The target was a NUDIX domain-containing protein from Arthrobacter, and the sequence used may represent a single domain of it. The site spanned several strands, the neighbouring loops and parts of helices, mixing nonpolar side chains with charges of both signs. The binder was a 122-residue nanobody.

Target sequence: MAASGLARFYGSVFRRRVDAAALVRDSVGAVLAVRSGDGPWALPGAVVKAGEDPRTAAARALLPVLGDRIPAGRMLVFDCAVDSAQDAGGLAFVYDGGSVPAATSGFRAAGDTVHARFLSIDACTRLLEPAEVARLAAALTALETQSVAELVDGRLIPGAPLPARPGIPAMMPQLPEVSHLLG

Starting nanobody: QVQLVESGGGLVQAGGSLRLSCAASGSTSDIVMIGWYRQAPGKQRELVAVITSGGKTKYADSVEGRSTISSDNAKNTVYLQLSSLKPEDTAVYYCNAMLLYIRGRGGANDYWGQGTQVTVSS

Predicted structure:
Amino acid sequence: MAASGLARFYGSVFRRRVDAAALVRDSVGAVLAVRSGDGPWALPGAVVKAGEDPRTAAARALLPVLGDRIPAGRMLVFDCAVDSAQDAGGLAFVYDGGSVPAATSGFRAAGDTVHARFLSIDACTRLLEPAEVARLAAALTALETQSVAELVDGRLIPGAPLPARPGIPAMMPQLPEVSHLLG
Amino acid sequence: QVQLVESGGGLVQAGGSLRLSCAASGSTSDIVMIGWYRQAPGKQRELVAVITSGGKTKYADSVEGRSTISSDNAKNTVYLQLSSLKPEDTAVYYCNAMLLYIRGRGGANDYWGQGTQVTVSS
């Protein structure tokens, strides 16, 4: 395939926004949140750039808020938001951002429109939008249980129990051999 | 809603210096960070330096000690001073403005300038 043909093909496929946020806590378990103006609070995050992985984007989002780029830890949440009349959908990641002292917060952008605060979990349930609260709750559970939450539109994917295999616990999923599916 | 215009590129001899400028206009109050990136032929775009709205700066290892990023808030302009230039610094340099991102609020991604060519001859 000629180089111009490959470029044309990539320009023709559907693209989705990918964003990544970081779950940063202070020493008492309050969660770092940001907002612009009088808008809703949210976890600090960024849209993933060309040539950037989502973990790097989550870490990049912390630099203007905390004054340093804090490496993002493991993935806690993957949320596949499907298309709607108001939103083209996208893929949202939440990464573990670790714990920092609360005294490191309080960033303000030039013009005083951007705010950053550590909010208690109770405050988050009141101040974040419902979809963001759902992702936060899933992220906190994933952190505590050392797992990753897979969501669709902010909800855990419903599933039937997998049949038991001889010698394998009943809760283990039966996955197809993916090596030939990925080729 | 945010426009970025780079200037200051050109041809320079190895060992020389350039100052790149990025002038921002439009709805700039939500900008939390401005960065310089570069892309050499056949390579991916890479970060060079960033400055946050609070004045914190970070530099890529490849330009550490040879570059300074600064801002003039009165002119809504961010500068990248490059010195001790090497042929490896030849690239198109792009300015990027990162806005605070709130999922679900819509609006643009980061904003990019058109780029300015820097060519370092041996």

All structures were predicted, and every verdict on binding came from scoring those modelled interfaces rather than from measurement. Residues were numbered sequentially along each chain, not by an antibody scheme. Each candidate carried substitutions in the nanobody and was compared with the parent, the best design up to that point.

In the starting model, CDR3 residues Leu100 to Arg103 lay against the target's strands. CDR1 reached the target loop around Thr113, while CDR2 met the region around target Leu63 and Pro64.

Ile31Val left the score essentially unchanged, and the parent was kept. In CDR1, the isoleucine had only grazed target Ala109, and the valine similarly brushed target Ala110. So marginal a side chain could apparently spare a methyl group.

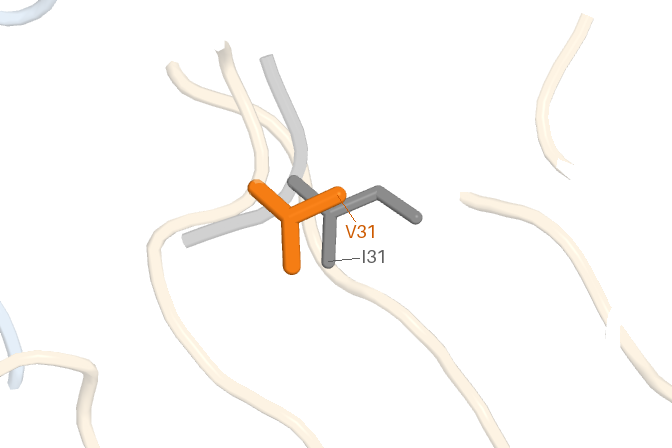
Ile31Val, with no target residue near enough to draw; close-ups show the old side chain in gray, the new one in orange and target residues in blue. Only one of the repeated predictions is pictured each time, with dashes for its possible hydrogen bonds; the text follows the consensus of the predictions, so the two can differ.

Lys58Asn scored about level with the parent and was not adopted. This CDR2 position still touched target Leu63, but exchanged a salt bridge with target Asp68 for a hydrogen bond to target Arg69. Nanobody Tyr37 and Asn96 also lost their hydrogen bonds to target Lys49. Those polar contacts therefore seemed replaceable.

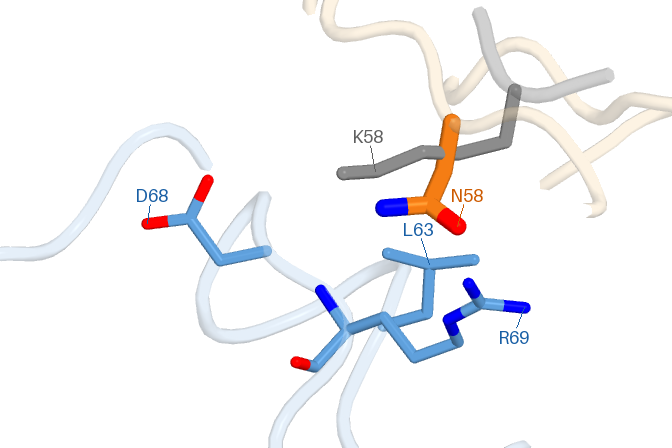
Lys58Asn with target Leu63, Asp68 and Arg69.

Val32Tyr + Ser53Ile was inferior by the score. Val32 in CDR1 had nestled against target Pro64, Phe107 and Val114, and Ser53 in CDR2 against target Ala109. The nanobody now docked differently, with the tyrosine on target Val133, Ala134 and Ala137 and the isoleucine on target Thr125. The added bulk may not have fitted the original arrangement, though neither substitution was tested alone.

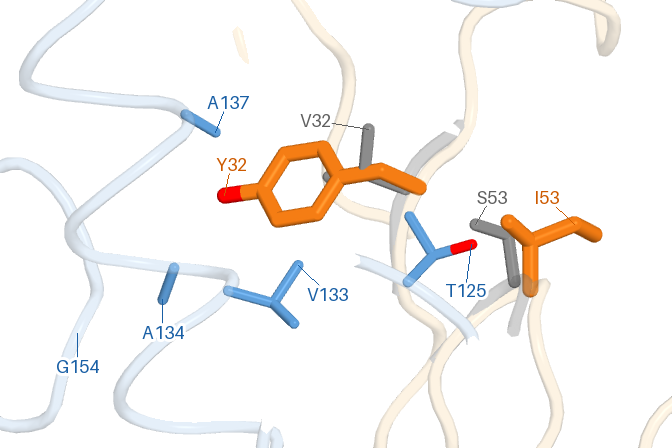
Val32Tyr + Ser53Ile with the old binder laid onto the new pose, showing target Thr125, Val133, Ala134 and Ala137.

With Val50Thr + Arg103Gly, the candidate was far inferior, and the prediction could not place it reliably. Val50 in CDR2 had hardly reached target Leu63. Arg103 had rested on target Ala92 and formed a salt bridge with target Asp19, despite nearby target Arg17 and Arg135. Glycine offers neither packing nor charge, making it the likelier, though unproven, cause.

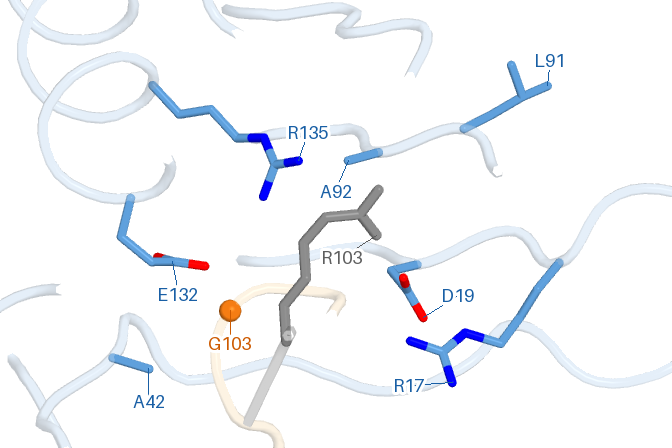
Arg103Gly with target Arg17, Asp19, Ala92 and Arg135.

Gly54Asn + Tyr101Arg scored far below the parent and yielded no dependable pose. Gly54 in CDR2 had made no consistent contact, whereas Tyr101 had covered target Gly45, Ala46 and Val47 and hydrogen-bonded to target Arg17 and Asp19. A flexible, charged chain may have been a poor replacement for a flat ring there, although losing the glycine could also have strained CDR2.

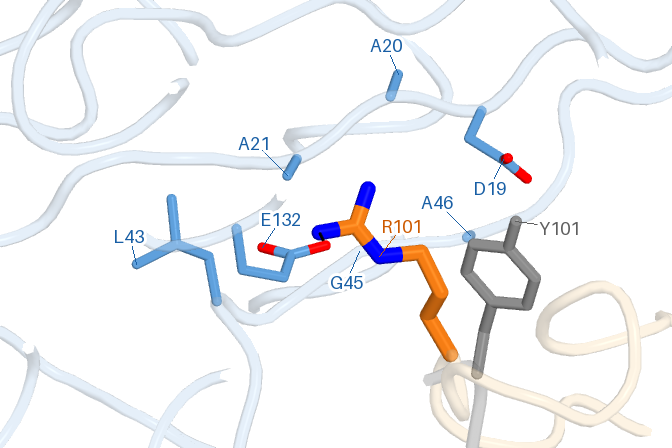
Tyr101Arg with target Asp19, Gly45 and Ala46.

Asn96Leu + Leu100Ile also proved far inferior, with the docking left uncertain. In CDR3, Asn96 had hydrogen-bonded to target Lys49, and Leu100 had fitted against target Val34, Arg35, Ser36 and Val114. That hydrogen bond had already disappeared harmlessly in the Lys58Asn candidate. Suspicion thus fell on isoleucine's branching close to the backbone, though leucine at 96 could have caused its own trouble.

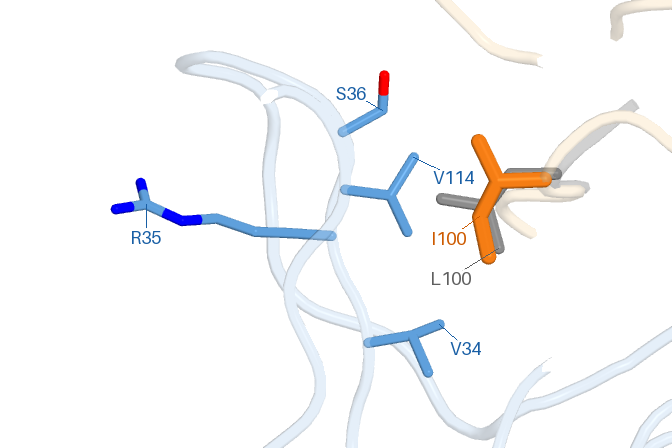
Leu100Ile with target Val34, Arg35, Ser36 and Val114.

Arg105Ile, by itself, was far inferior by the score. Both side chains lay against target Pro40, so the contacts did not explain the drop. The arginine's charge or its influence on the shape of CDR3 may have mattered.

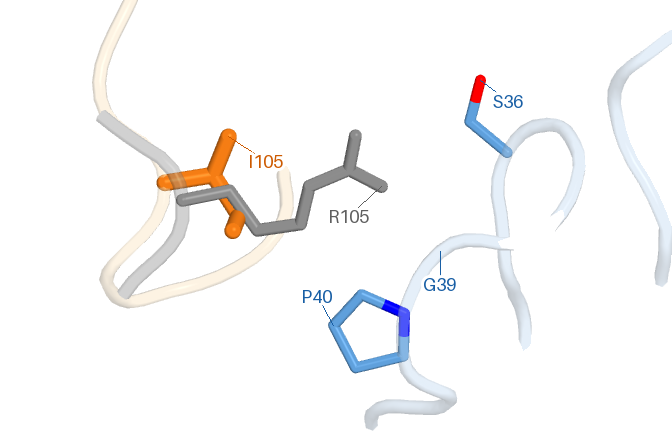
Arg105Ile with target Ser36, Gly39 and Pro40.

Ser53Arg + Tyr101Phe was superior by the score and became the parent. Position 53 went from touching target Ala109 to forming a salt bridge with target Asp112 in the same loop. Phe101 gave up the tyrosine's hydrogen bonds but kept its packing on target Asp19, Gly45, Ala46 and Val47. The ring thus appeared more important than the hydroxyl, although the gain could not be divided between the substitutions.

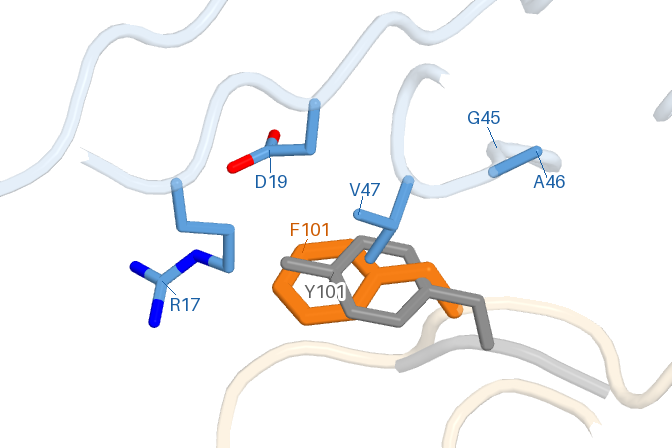
Tyr101Phe with target Arg17, Asp19, Gly45, Ala46 and Val47.

Lys58Glu + Phe101Gln came out inferior to this new parent. Glu58 stayed on target Leu63 and paired with target Arg69, but sat near the like charge of target Asp68. Gln101 made a backbone hydrogen bond with target Gly45, yet no longer covered target Asp19 or Val47. Nearby, nanobody Ile102 and Asn109 lost packing as well. Since position 58 had tolerated asparagine, the missing ring was a plausible cause, though charge repulsion could have contributed.

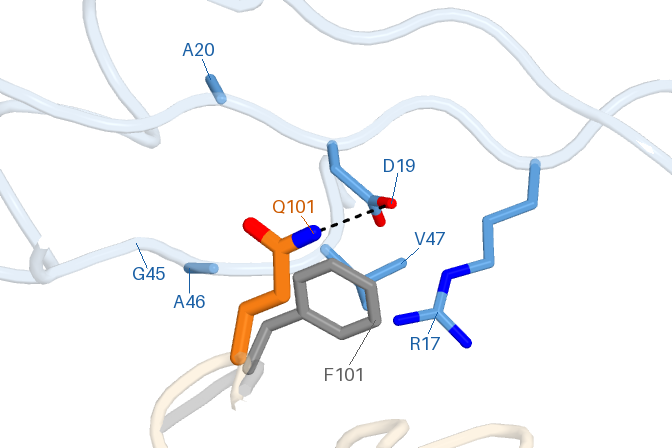
Phe101Gln with target Asp19, Gly45, Ala46 and Val47.

For Ile102Phe, the score was far inferior. The isoleucine had sat against target Val34 and Ala42, whereas the phenylalanine found no stable contact and the nanobody adopted another pose. This suggested a space suited to a compact aliphatic group and too tight for a ring.

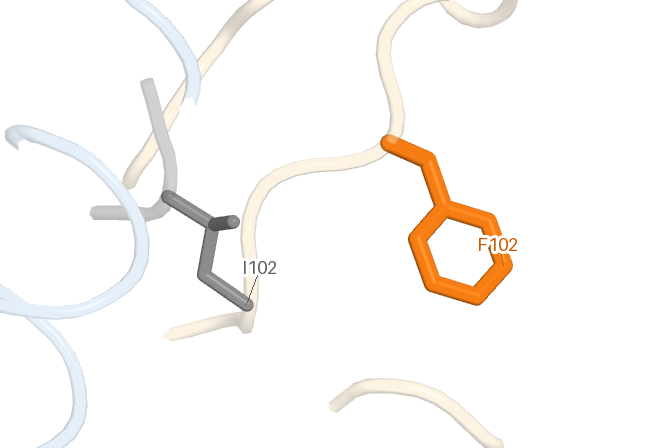
Ile102Phe with the old binder laid onto the new pose and no target residue near enough to draw.

Lys56Asp gave a superior score and was carried forward. Old and new side chains both rested on target Gly67, so the contacts in this model did not account for the gain. The charge reversal in CDR2 may have suited the wider electrostatic surroundings.

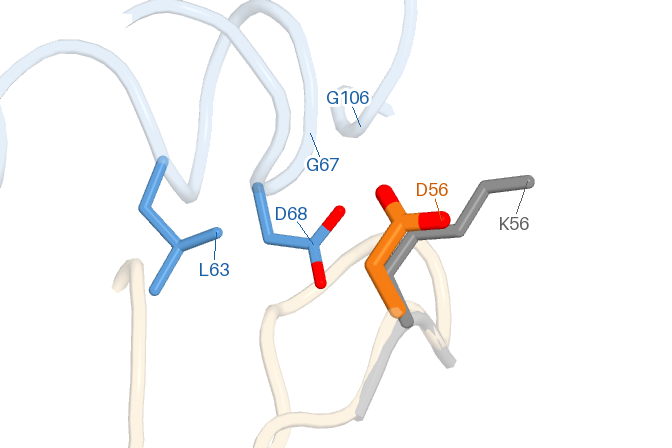
Lys56Asp with target Leu63, Gly67 and Asp68.

Asp30Ser + Arg103Tyr was far inferior to the parent. In CDR1, Ser30 kept the hydrogen bond to target Ser36 but lost the one to target Thr113. Tyr103 preserved packing on target Asp19, Ala92 and Arg135, but could not reproduce the arginine's salt bridges with target Asp19 and Glu132. New hydrogen bonds elsewhere in CDR3 did not compensate. Filling the space at 103 was perhaps insufficient without positive charge, though the serine may have shared the blame.

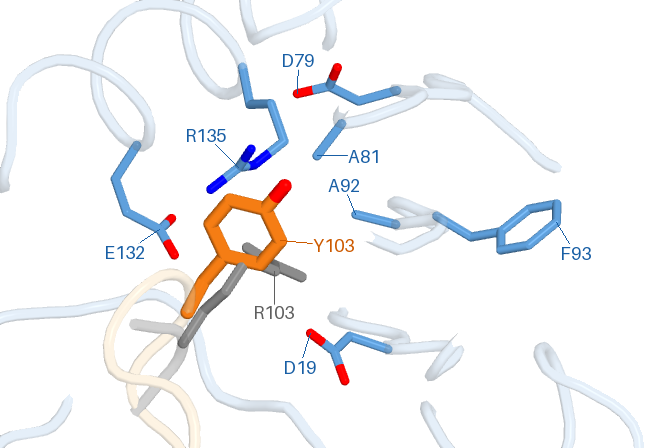
Arg103Tyr with target Asp19, Ala92, Glu132 and Arg135.

The score rated Arg105Tyr inferior. In this parent the arginine only skimmed target Ser36, while the tyrosine settled on target Pro40, and nanobody Ile102 lost contact with target Val34. As with isoleucine, an uncharged residue against that proline was no substitute for arginine, whose role may have been indirect.

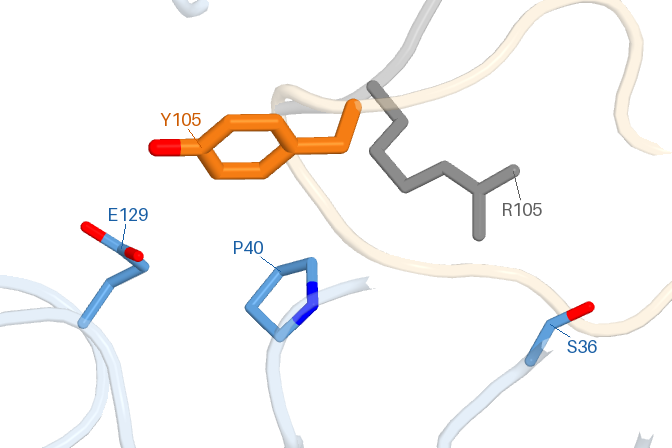
Arg105Tyr with target Ser36, Pro40 and Glu129.

Met98Glu + Asn109Ile, both in CDR3, scored as superior and supplied the next parent. The methionine had made only glancing contact with target Ala46, Arg60 and Ala61, whereas the glutamate formed a salt bridge with that arginine. Ile109 kept the asparagine's contact with target Val47, offering it a more nonpolar partner. Nanobody Ser29 also gained a backbone hydrogen bond with target Asp112, while Val32 and Met33 lost some packing. Both substitutions made chemical sense, but neither was isolated.

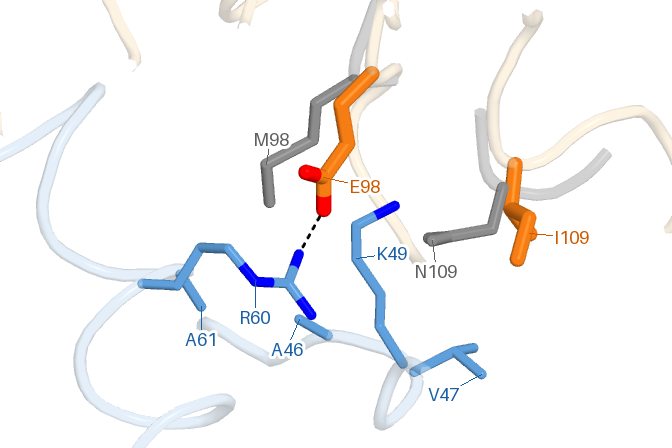
Met98Glu + Asn109Ile with target Ala46, Val47, Lys49, Arg60 and Ala61.

Thr52Ile was far inferior by the score. Like the threonine, the isoleucine contacted target Leu63 and Pro64, a seemingly suitable nonpolar patch. Elsewhere, nanobody Glu98 gained a salt bridge with target Lys49, but Ser29 let go of target Asp112 and Tyr37 lost its packing on that lysine. The larger side chain may have shifted the nanobody, or the threonine hydroxyl may have supported CDR2.

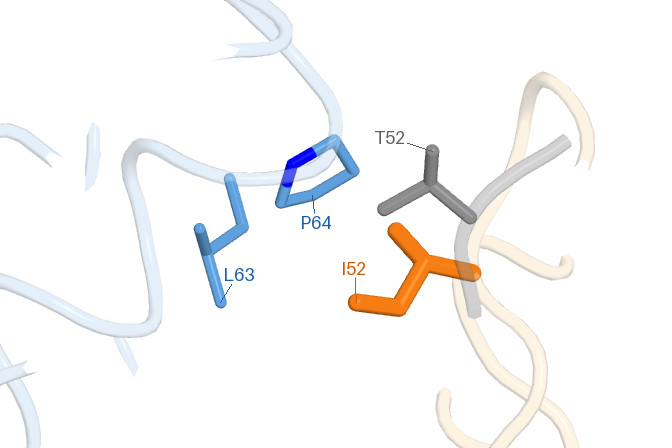
Thr52Ile with target Leu63 and Pro64.

The candidate bearing Val50Glu + Arg103Glu was far inferior. Glu50 pressed closer to target Leu63 and paired with target Arg69. Glu103 formed salt bridges with target Arg17 and Arg135, but abandoned the arginine's bridges to target Asp19 and Asp87 and faced like charges on target Asp19 and Glu132. Nanobody Ser29 again lost target Asp112. The acids in this mixed cluster seemed the more important partners, consistent with the glycine and tyrosine candidates, although position 103 was never changed alone.

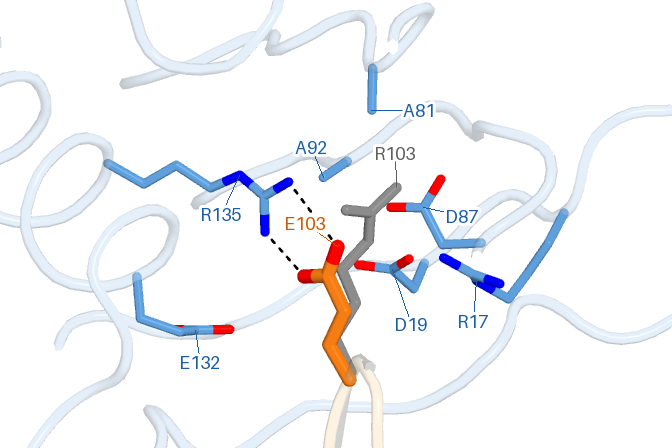
Arg103Glu with target Arg17, Asp19, Asp87, Glu132 and Arg135.

Val32Ser + Glu98His earned a far inferior score and had no trustworthy placement. In the parent, Val32 had leaned on target Pro64 and Glu98 had paired with target Arg60. Serine offers little nonpolar surface and histidine no negative charge, so either could have contributed. Methionine had supported a pose at 98, so losing the charge was unlikely to be the whole explanation.

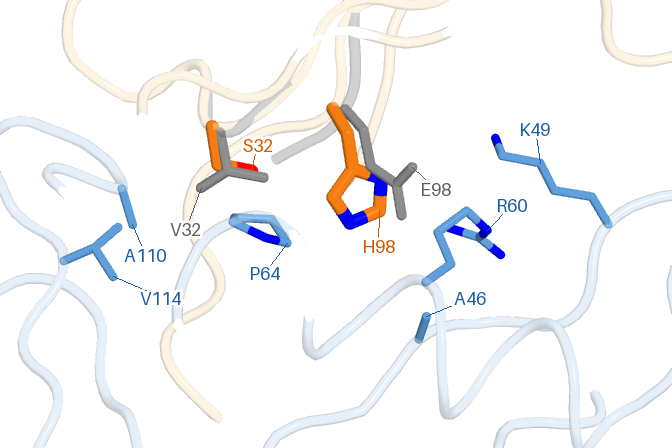
Val32Ser + Glu98His laid onto the earlier design's pose, with target Lys49, Arg60, Pro64 and Val114.

The best design overall carried Ser53Arg + Lys56Asp + Met98Glu + Tyr101Phe + Asn109Ile. It was far superior to the start by the score, and its interface was predicted with confidence. In this model, Asp56 formed a salt bridge with target Arg108, a possible reason for its earlier benefit. Arg53 lay on target Ala110 and Gly111 instead of pairing with Asp112.

Final nanobody: QVQLVESGGGLVQAGGSLRLSCAASGSTSDIVMIGWYRQAPGKQRELVAVITRGGDTKYADSVEGRSTISSDNAKNTVYLQLSSLKPEDTAVYYCNAELLFIRGRGGAIDYWGQGTQVTVSS

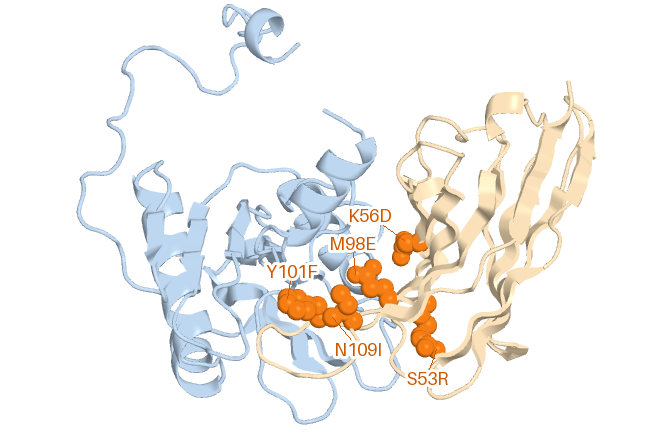
The whole final complex, with the target in pale blue, the binder in pale orange and side chains that differ from the start as orange spheres.

Taken together, the predictions favored an interface built around CDR3: leucine at 100 against target Val34 and Val114, an aromatic ring at 101 over target Gly45 to Val47, compact isoleucine at 102, and arginine at 103 facing target Asp19. Around that core, they favored glutamate at 98 opposite target Arg60, isoleucine at 109 on target Val47, arginine at 53, aspartate at 56, and the modestly sized Val32 and Thr52 beside target Pro64. Single substitutions supported the choices at 52, 56 and 102 and the retention of Arg105, while the rest depended on paired changes. Positions 31 and 58 tolerated valine and asparagine, respectively. The models argued against extra bulk at 52 or 102, uncharged replacements at 105 and, less certainly, losing the ring at 101 or the positive charge at 103. New salt bridges alone did not ensure better predicted binding when the core contacts were disturbed.